The binder covers a mostly helical surface on N-acetylmuramic acid 6-phosphate etherase from Vibrio, where hydrophobic side chains lie among short loops and acidic residues. It is an 87-residue minibinder that meets this surface mainly through its third and fourth helices.

Target sequence: MANDALLSALSHIVSKEQELNDLEQHFQSPKPHHKAENEQEKLKKRAVRIVMQATDCDTQTAQSLLQECGYSAKVAILMLLTGVDADLAKEKLSESDGVLHKVIKDQ

Starting binder: PDEKVRAFVRNASPEQRRVIREVLEAAKAGDKARTKELQRRLYELIEEEIERNGLSAREAKKLRQRFVMFWLAIKRGNYEPIIEGLQ

Co-folded model of the target and the binder:
Amino acid sequence: MANDALLSALSHIVSKEQELNDLEQHFQSPKPHHKAENEQEKLKKRAVRIVMQATDCDTQTAQSLLQECGYSAKVAILMLLTGVDADLAKEKLSESDGVLHKVIKDQ
Amino acid sequence: PDEKVRAFVRNASPEQRRVIREVLEAAKAGDKARTKELQRRLYELIEEEIERNGLSAREAKKLRQRFVMFWLAIKRGNYEPIIEGLQ
């Protein structure tokens, strides 16, 4: 019962696994050109949308948290679903080879 | 986001409020090690509340999101909504 929100989020996260991986790879590999800047803004908006969809939070919450964690959608989603801080969220993701749905399944 | 921080503090139990005051004091003093230890303690109290009181999934989700926004406020030095919620 207490994990119904996690189960619903899990289904959504599994369906978006490749997009989450693409966003993670992009934001952990910064690009210095102006074309990259325009693409950065589009990808930031997609990250916000995915975080909102997975966690049912508002836009401002998603934006604020993503800015804090370097636009790692996986870290932001894990923090919002479990309440752990960014350091612990990163540790749990690393232990599961960056696979968010595996971390959430163990919750 | 300030509204979630105020809600977190306003709805906190007496024990949670004592820890919140310690977090605020430690954060204002720049004591990062103490602030991190208090963050862990408060997280444990939040998870104890969820389990002990049998909060629904929706209730637990709201509480965890408010808690995360509280820590973002602490990290950014945005203490005003915390002070307001303590009053």

All structures here are models, and the effects on binding are computed estimates that no experiment has tested. Each step edits the template, meaning the best design so far, and is compared with it. Edited residues always belong to the binder.

We begin with Lys61 to Asp, in helix 4. In short, predicted binding is far worse. The lysine forms a salt bridge with target Asp56, whereas the variant cannot be placed reliably. Setting one acid beside another plausibly causes repulsion. The starting design remains the template.

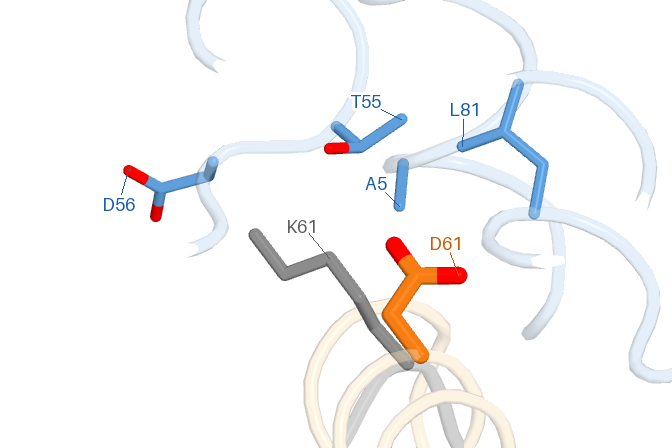
Lys61 to Asp, overlaid on the template's pose near target Thr55 and Asp56, with the old side chain gray, the new one orange and target residues blue. Only one of the repeated predictions is pictured each time, with dashes for its possible hydrogen bonds; a bond that most other predictions lack is treated as absent in the text.

The Lys4 to Asn variant, edited in helix 1, is predicted to bind about as tightly as the template. A salt bridge with target Asp58 gives way to a hydrogen bond with target Thr61, apparently an even trade. The template stays.

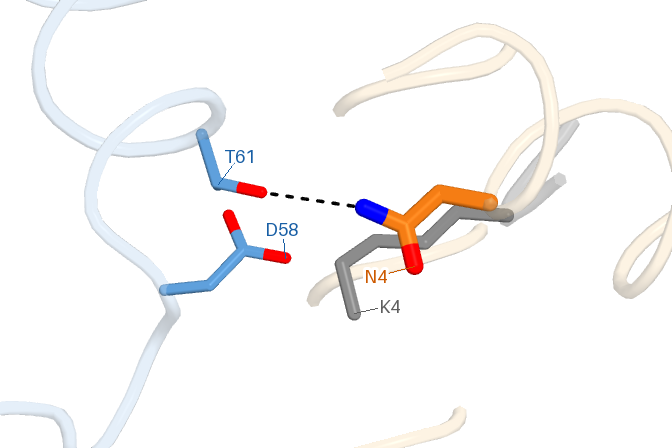
Lys4 to Asn, with target Asp58 and Thr61.

Next come Lys61 to Arg, Arg64 to Gln and Lys75 to Glu, all in helix 4: a large predicted impairment. Arg61 turns from target Asp56 to Thr55, and Gln64 loses the arginine's packing on target Thr82 and Gly83. Glu75 replaces a salt bridge to target Glu68 with a like charge. Any of these could contribute, and none is kept.

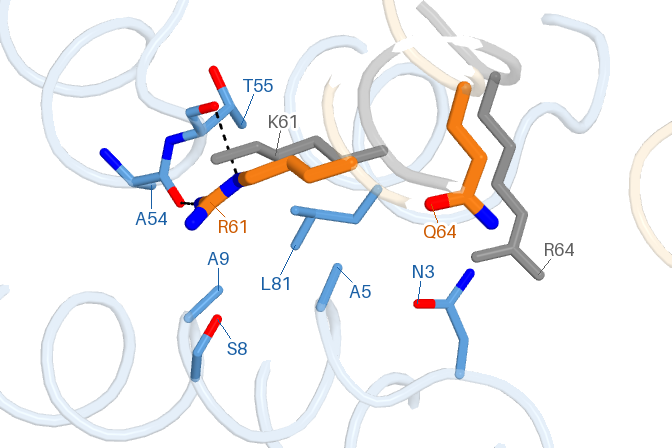
Lys61 to Arg and Arg64 to Gln, near target Ala5, Thr55 and Leu81.

Glu47 to Asp in helix 3, with Arg64 to Asn and Lys75 to Asn, brings a computed loss in binding. Position 47 has little contact either way. Asn64 keeps its packing and hydrogen-bonds to the backbone of target Leu81, but the salt bridges from binder positions 75 and 61 disappear, which may outweigh that. The template stands.

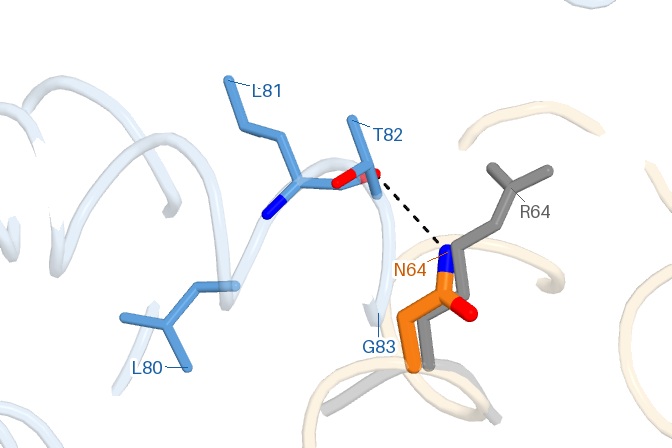
Arg64 to Asn, with target Leu81, Thr82 and Gly83.

With Ala57 to Val, Gln65 to Asn and Trp71 to Pro, the binder is expected to bind far less tightly, and no dependable pose emerges. In the template, Ala57 rests on target Asp4 and Ala5, while Gln65 hydrogen-bonds to the backbone of target Thr55. Trp71 has no stable contact, but proline may disrupt helix 4. We discard all three.

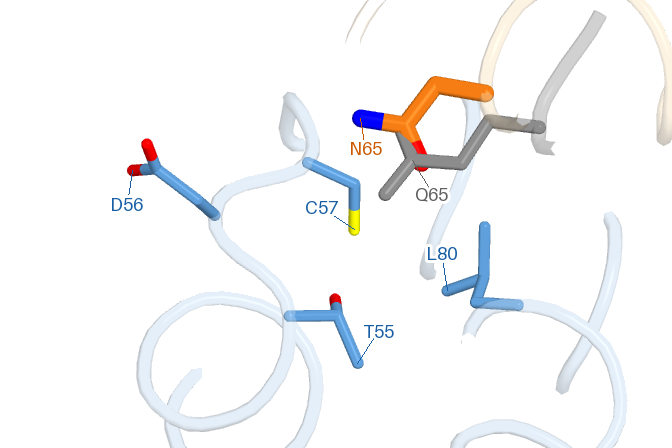
Gln65 to Asn, near target Thr55 and Leu80.

For Arg76 to Lys, in helix 4, the prediction is essentially no change. Arginine hydrogen-bonds to the backbone of target Ser64 and forms a salt bridge with target Glu68; lysine simply lies against Glu68. A flexible, positive side chain seems sufficient even without those bonds. The template keeps arginine.

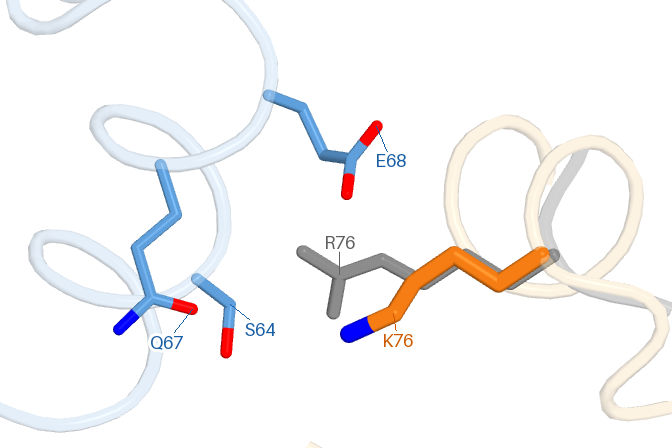
Arg76 to Lys, with target Ser64 and Glu68.

A variant combining Pro1 to Asn, Lys36 to Ala and Gln65 to Asn is predicted to bind less tightly than the template. The binder's tip leaves target Gln60, and helix 3 loses its salt bridge to target Asp87. The shorter Asn65 meets target Cys57 instead of Thr55 and Leu80. The whole pose shifts, making causes hard to separate, and the edits are dropped.

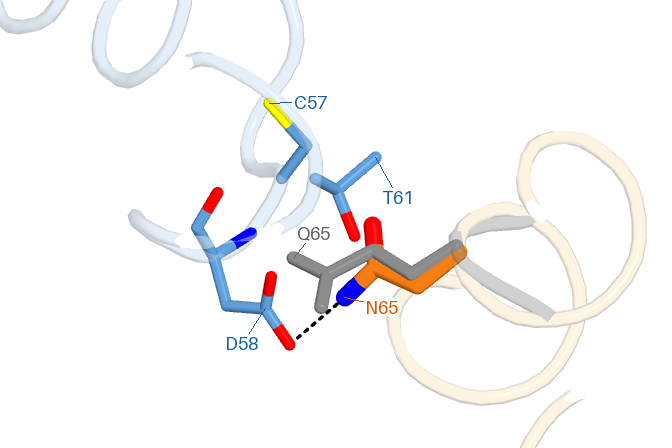
Gln65 to Asn near target Cys57, Asp58 and Thr61, with the earlier binder overlaid on the new pose.

Now take Tyr43 to Arg in helix 3, Gln65 to Ala and Val68 to Ala: a large computed impairment. Val68 sits among target Leu65, Met79, Leu80 and Gly83, but alanine reaches only Leu65. Ala65 loses the backbone hydrogen bond, and Arg43 keeps target Val84 but not Gly83. An underfilled hydrophobic center is a reasonable inference. Nothing carries forward.

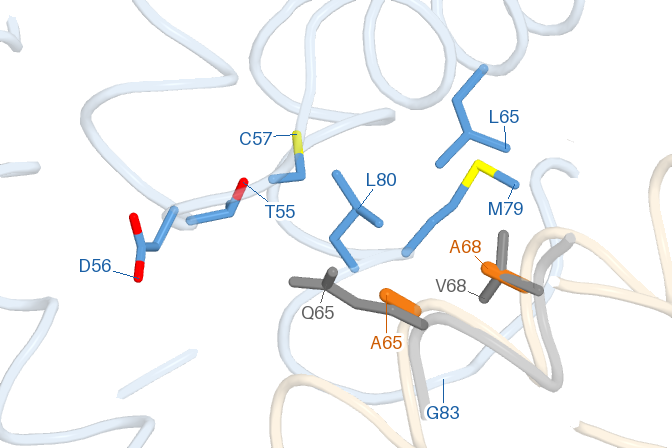
Val68 to Ala and Gln65 to Ala, with target Thr55, Leu65, Met79 and Leu80.

Arg76 to Tyr, on its own, causes a large loss in predicted binding. The contacts with target Ser64 and Glu68 give way to an uncertain pose. Since lysine is tolerated here, the missing charge or the rigid ring is the likely cause. Arginine stays.

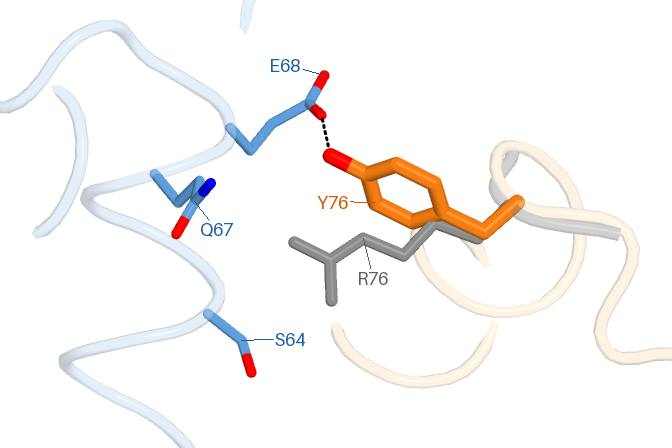
Arg76 to Tyr, near target Ser64, Gln67 and Glu68.

With Lys4 to Tyr, Leu72 to Glu and Arg76 to His, the modeled binder holds the target far less tightly. Leu72, in helix 4, lies against target Ser64 and Glu68, so glutamate there brings two acids together. His76 offers Glu68 a hydrogen bond in place of a salt bridge, and Tyr4 only grazes target Asp58. Poorer charge matching may explain the rejection of this set.

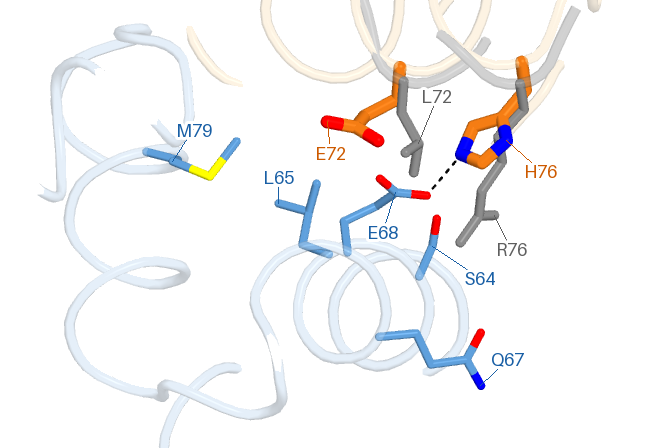
Leu72 to Glu and Arg76 to His, with target Ser64, Leu65 and Glu68.

The verdict on Arg64 to Lys, Met69 to Phe and Leu72 to Glu is far worse predicted binding. These helix 4 positions normally touch target Thr82, Thr61 and Glu68 respectively, but the variant has no trustworthy placement. Glu72 is again a suspect, though never tested alone. The template is unchanged.

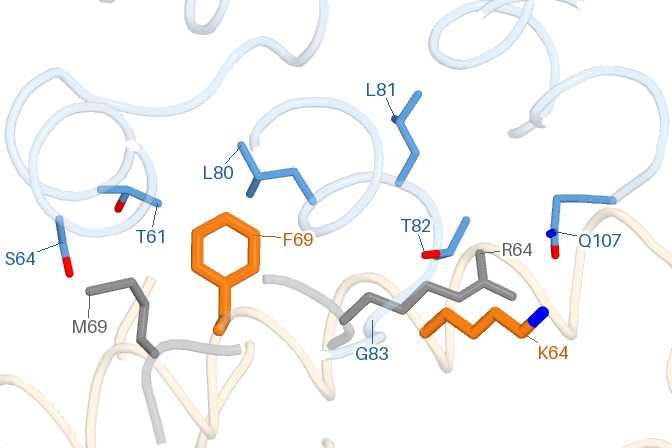
Arg64 to Lys and Met69 to Phe, near target Thr61, Thr82 and Gly83.

The Tyr43 to Phe variant is predicted to bind more tightly and becomes the template. Without its hydroxyl, the ring stays on target Gly83 but leaves Val84. Binder Arg40 gains a salt bridge with target Asp85, and binder Trp71 settles on target Glu68 and Met79. Those contacts also arise in the earlier variant carrying Glu75, so they do not fully explain the gain.

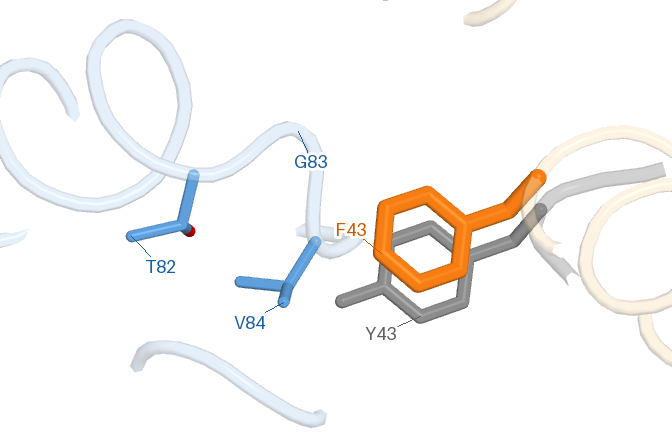
Tyr43 to Phe, with target Thr82, Gly83 and Val84.

Consider Glu47 to Gln, Ser56 to Leu in a loop, and Lys75 to Arg: a large predicted impairment. Neither Gln47 nor Leu56 holds the target, while Arg75 makes a salt bridge with target Glu68 that this template's lysine lacks. Elsewhere, binder Arg40 loses target Asp85 and binder Gln65 loses target Thr55, suggesting an indirect cost. The template stays.

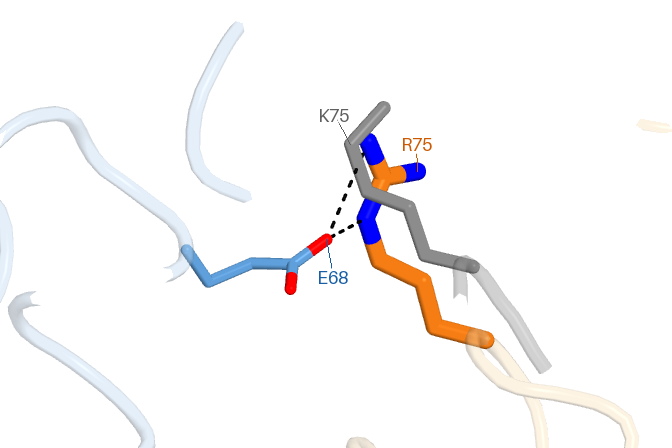
Lys75 to Arg, with target Glu68.

Val68 to Thr, Leu72 to Ala and Arg76 to Tyr together give a large computed loss, with no reliable pose. Threonine would bring a hydroxyl to the hydrophobic patch at target Leu65, Met79 and Leu80, and alanine would cover less of target Ser64 and Glu68. Tyr76 is damaging by itself, however, so we learn little about the other two. None is kept.

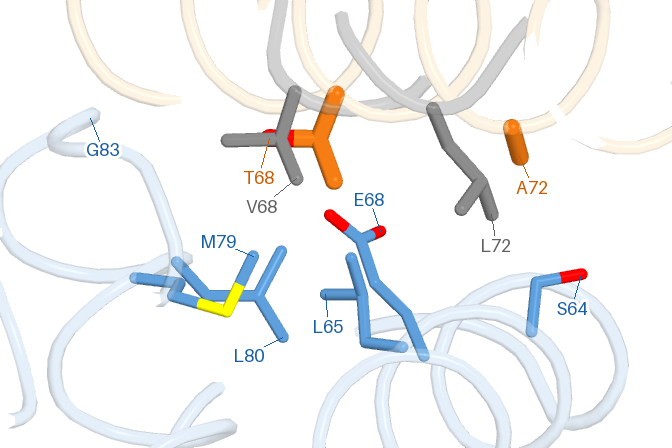
Val68 to Thr and Leu72 to Ala, near target Leu65, Glu68, Met79 and Leu80.

With Pro1 to Ser, Phe43 to His and Lys75 to Arg, the binder is expected to bind more tightly, and all three enter the template. Ser1 touches target Gln60 as proline does. His43 lies on target Gly83 and Val84 and adds a hydrogen bond to the Thr82 backbone, which suits a small polar ring. Arg75 adds a salt bridge to target Glu68. Either new bond may help, but neither is isolated.

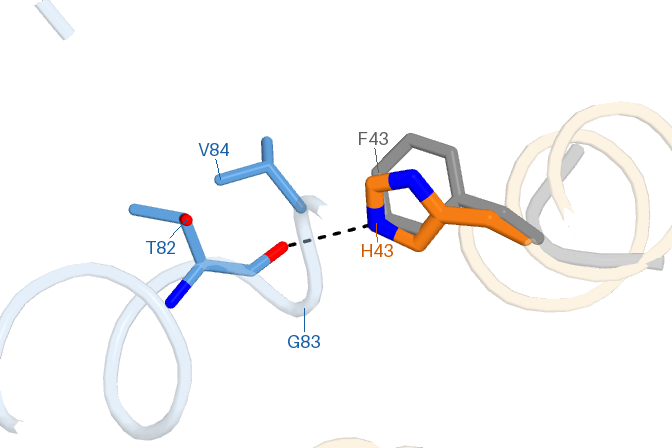
Phe43 to His, with target Thr82, Gly83 and Val84.

For Glu47 to Tyr, Ala60 to Gly and Arg76 to Lys, the forecast is far worse binding. Tyr47 and Gly60 make no lasting target contact, and Lys76 gives up the same bonds it loses harmlessly on the starting design. The contacts leave the drop unexplained, though glycine may loosen helix 4. We keep the template.

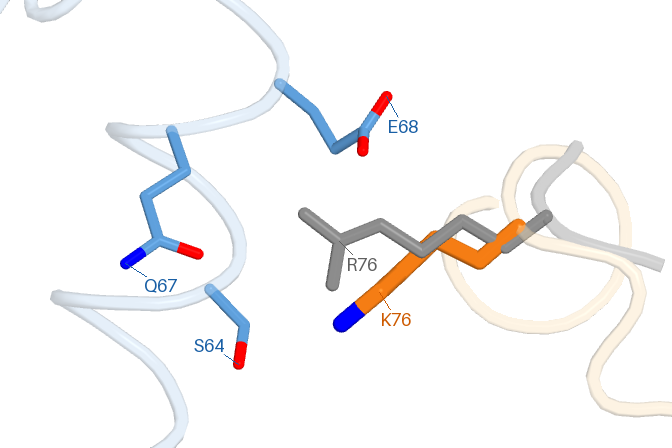
Arg76 to Lys, near target Ser64, Gln67 and Glu68.

The variant with Glu3 to His, Glu59 to Arg and Lys61 to Ile is predicted to bind more tightly and becomes the template. Ile61 leaves target Asp56 for the nonpolar Ala5 and Leu81, while binder Lys62 takes over the salt bridge. Position 61 therefore need not be positive. His3 and Arg59 have no steady contact, but removing two acids may suit this acidic surface, so the credit remains undivided.

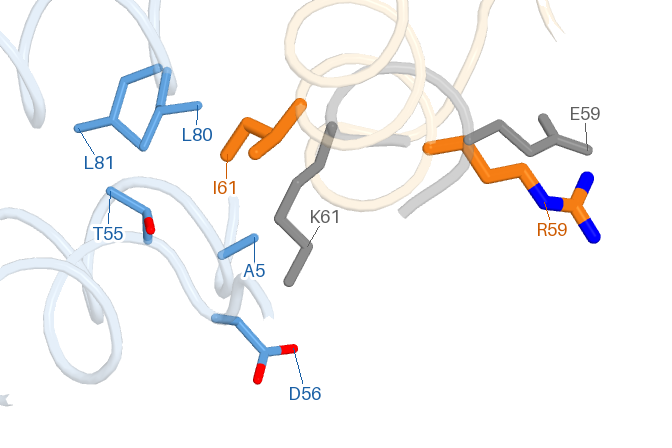
Lys61 to Ile and Glu59 to Arg, near target Ala5, Asp56 and Leu81.

Then come Lys36 to Tyr, His43 to Ala and Trp71 to Phe: a large modeled impairment. Tyr36 trades the salt bridge with target Asp87 for a hydrogen bond to Asp85, and Ala43 loses hold of the target loop. Trp71 spans target Glu68, Met79, Asp85 and Ala86, whereas phenylalanine reaches only Asp85. Reduced coverage is a plausible cause, and the template stands.

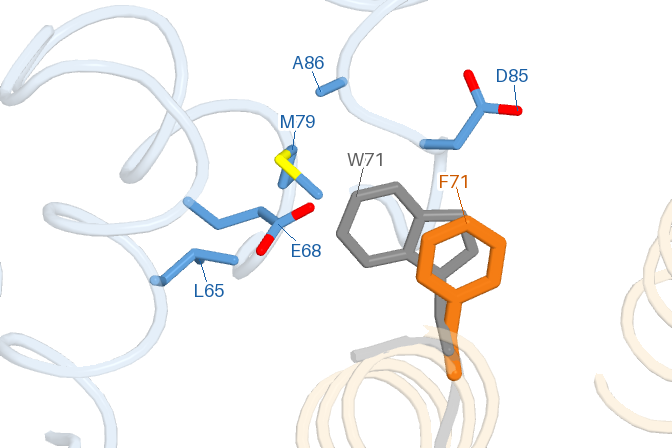
Trp71 to Phe, with target Glu68, Met79, Asp85 and Ala86.

The best design carries Pro1 to Ser, Glu3 to His, Tyr43 to His, Glu59 to Arg, Lys61 to Ile and Lys75 to Arg. It is predicted to bind far better than the starting binder, with a confidently modeled interface.

Final binder: SDHKVRAFVRNASPEQRRVIREVLEAAKAGDKARTKELQRRLHELIEEEIERNGLSARRAIKLRQRFVMFWLAIRRGNYEPIIEGLQ

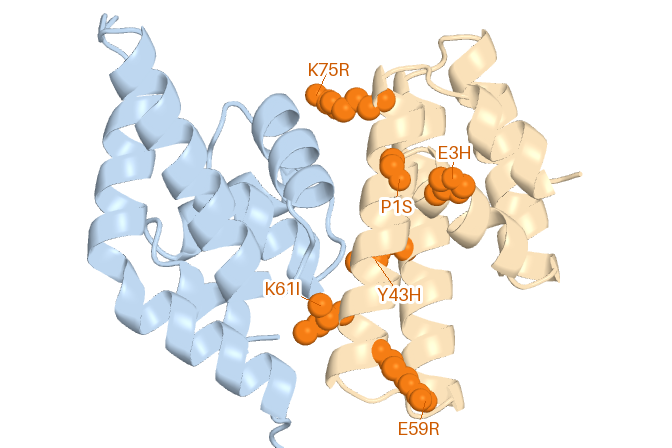
The final complex, with the target pale blue, the binder pale orange and side chains that differ from the start as orange spheres.

For this target, the predictions favor a hydrophobic center on helix 4: binder Val68 against target Leu65, Met79 and Leu80, flanked by Ile61, Met69, Leu72 and the broad ring of Trp71. Binder Arg64 and Gln65 supply long polar side chains that reach the target backbone, and histidine or phenylalanine at position 43 covers target Gly83. Around this center, positive binder residues meet the target's acids: Arg58 and Lys62 at Asp56, Lys36 at Asp87, Arg40 at Asp85, and Arg75 and Arg76 at Glu68. Lysine also serves at position 76, and asparagine at position 4.

The clearest things to avoid, on these predictions, are aspartate at binder position 61 and tyrosine at 76. Evidence from combined edits also argues against acids at 72 or 75, smaller side chains at 65, 68 or 71, alanine at 43, and proline or glycine within helix 4.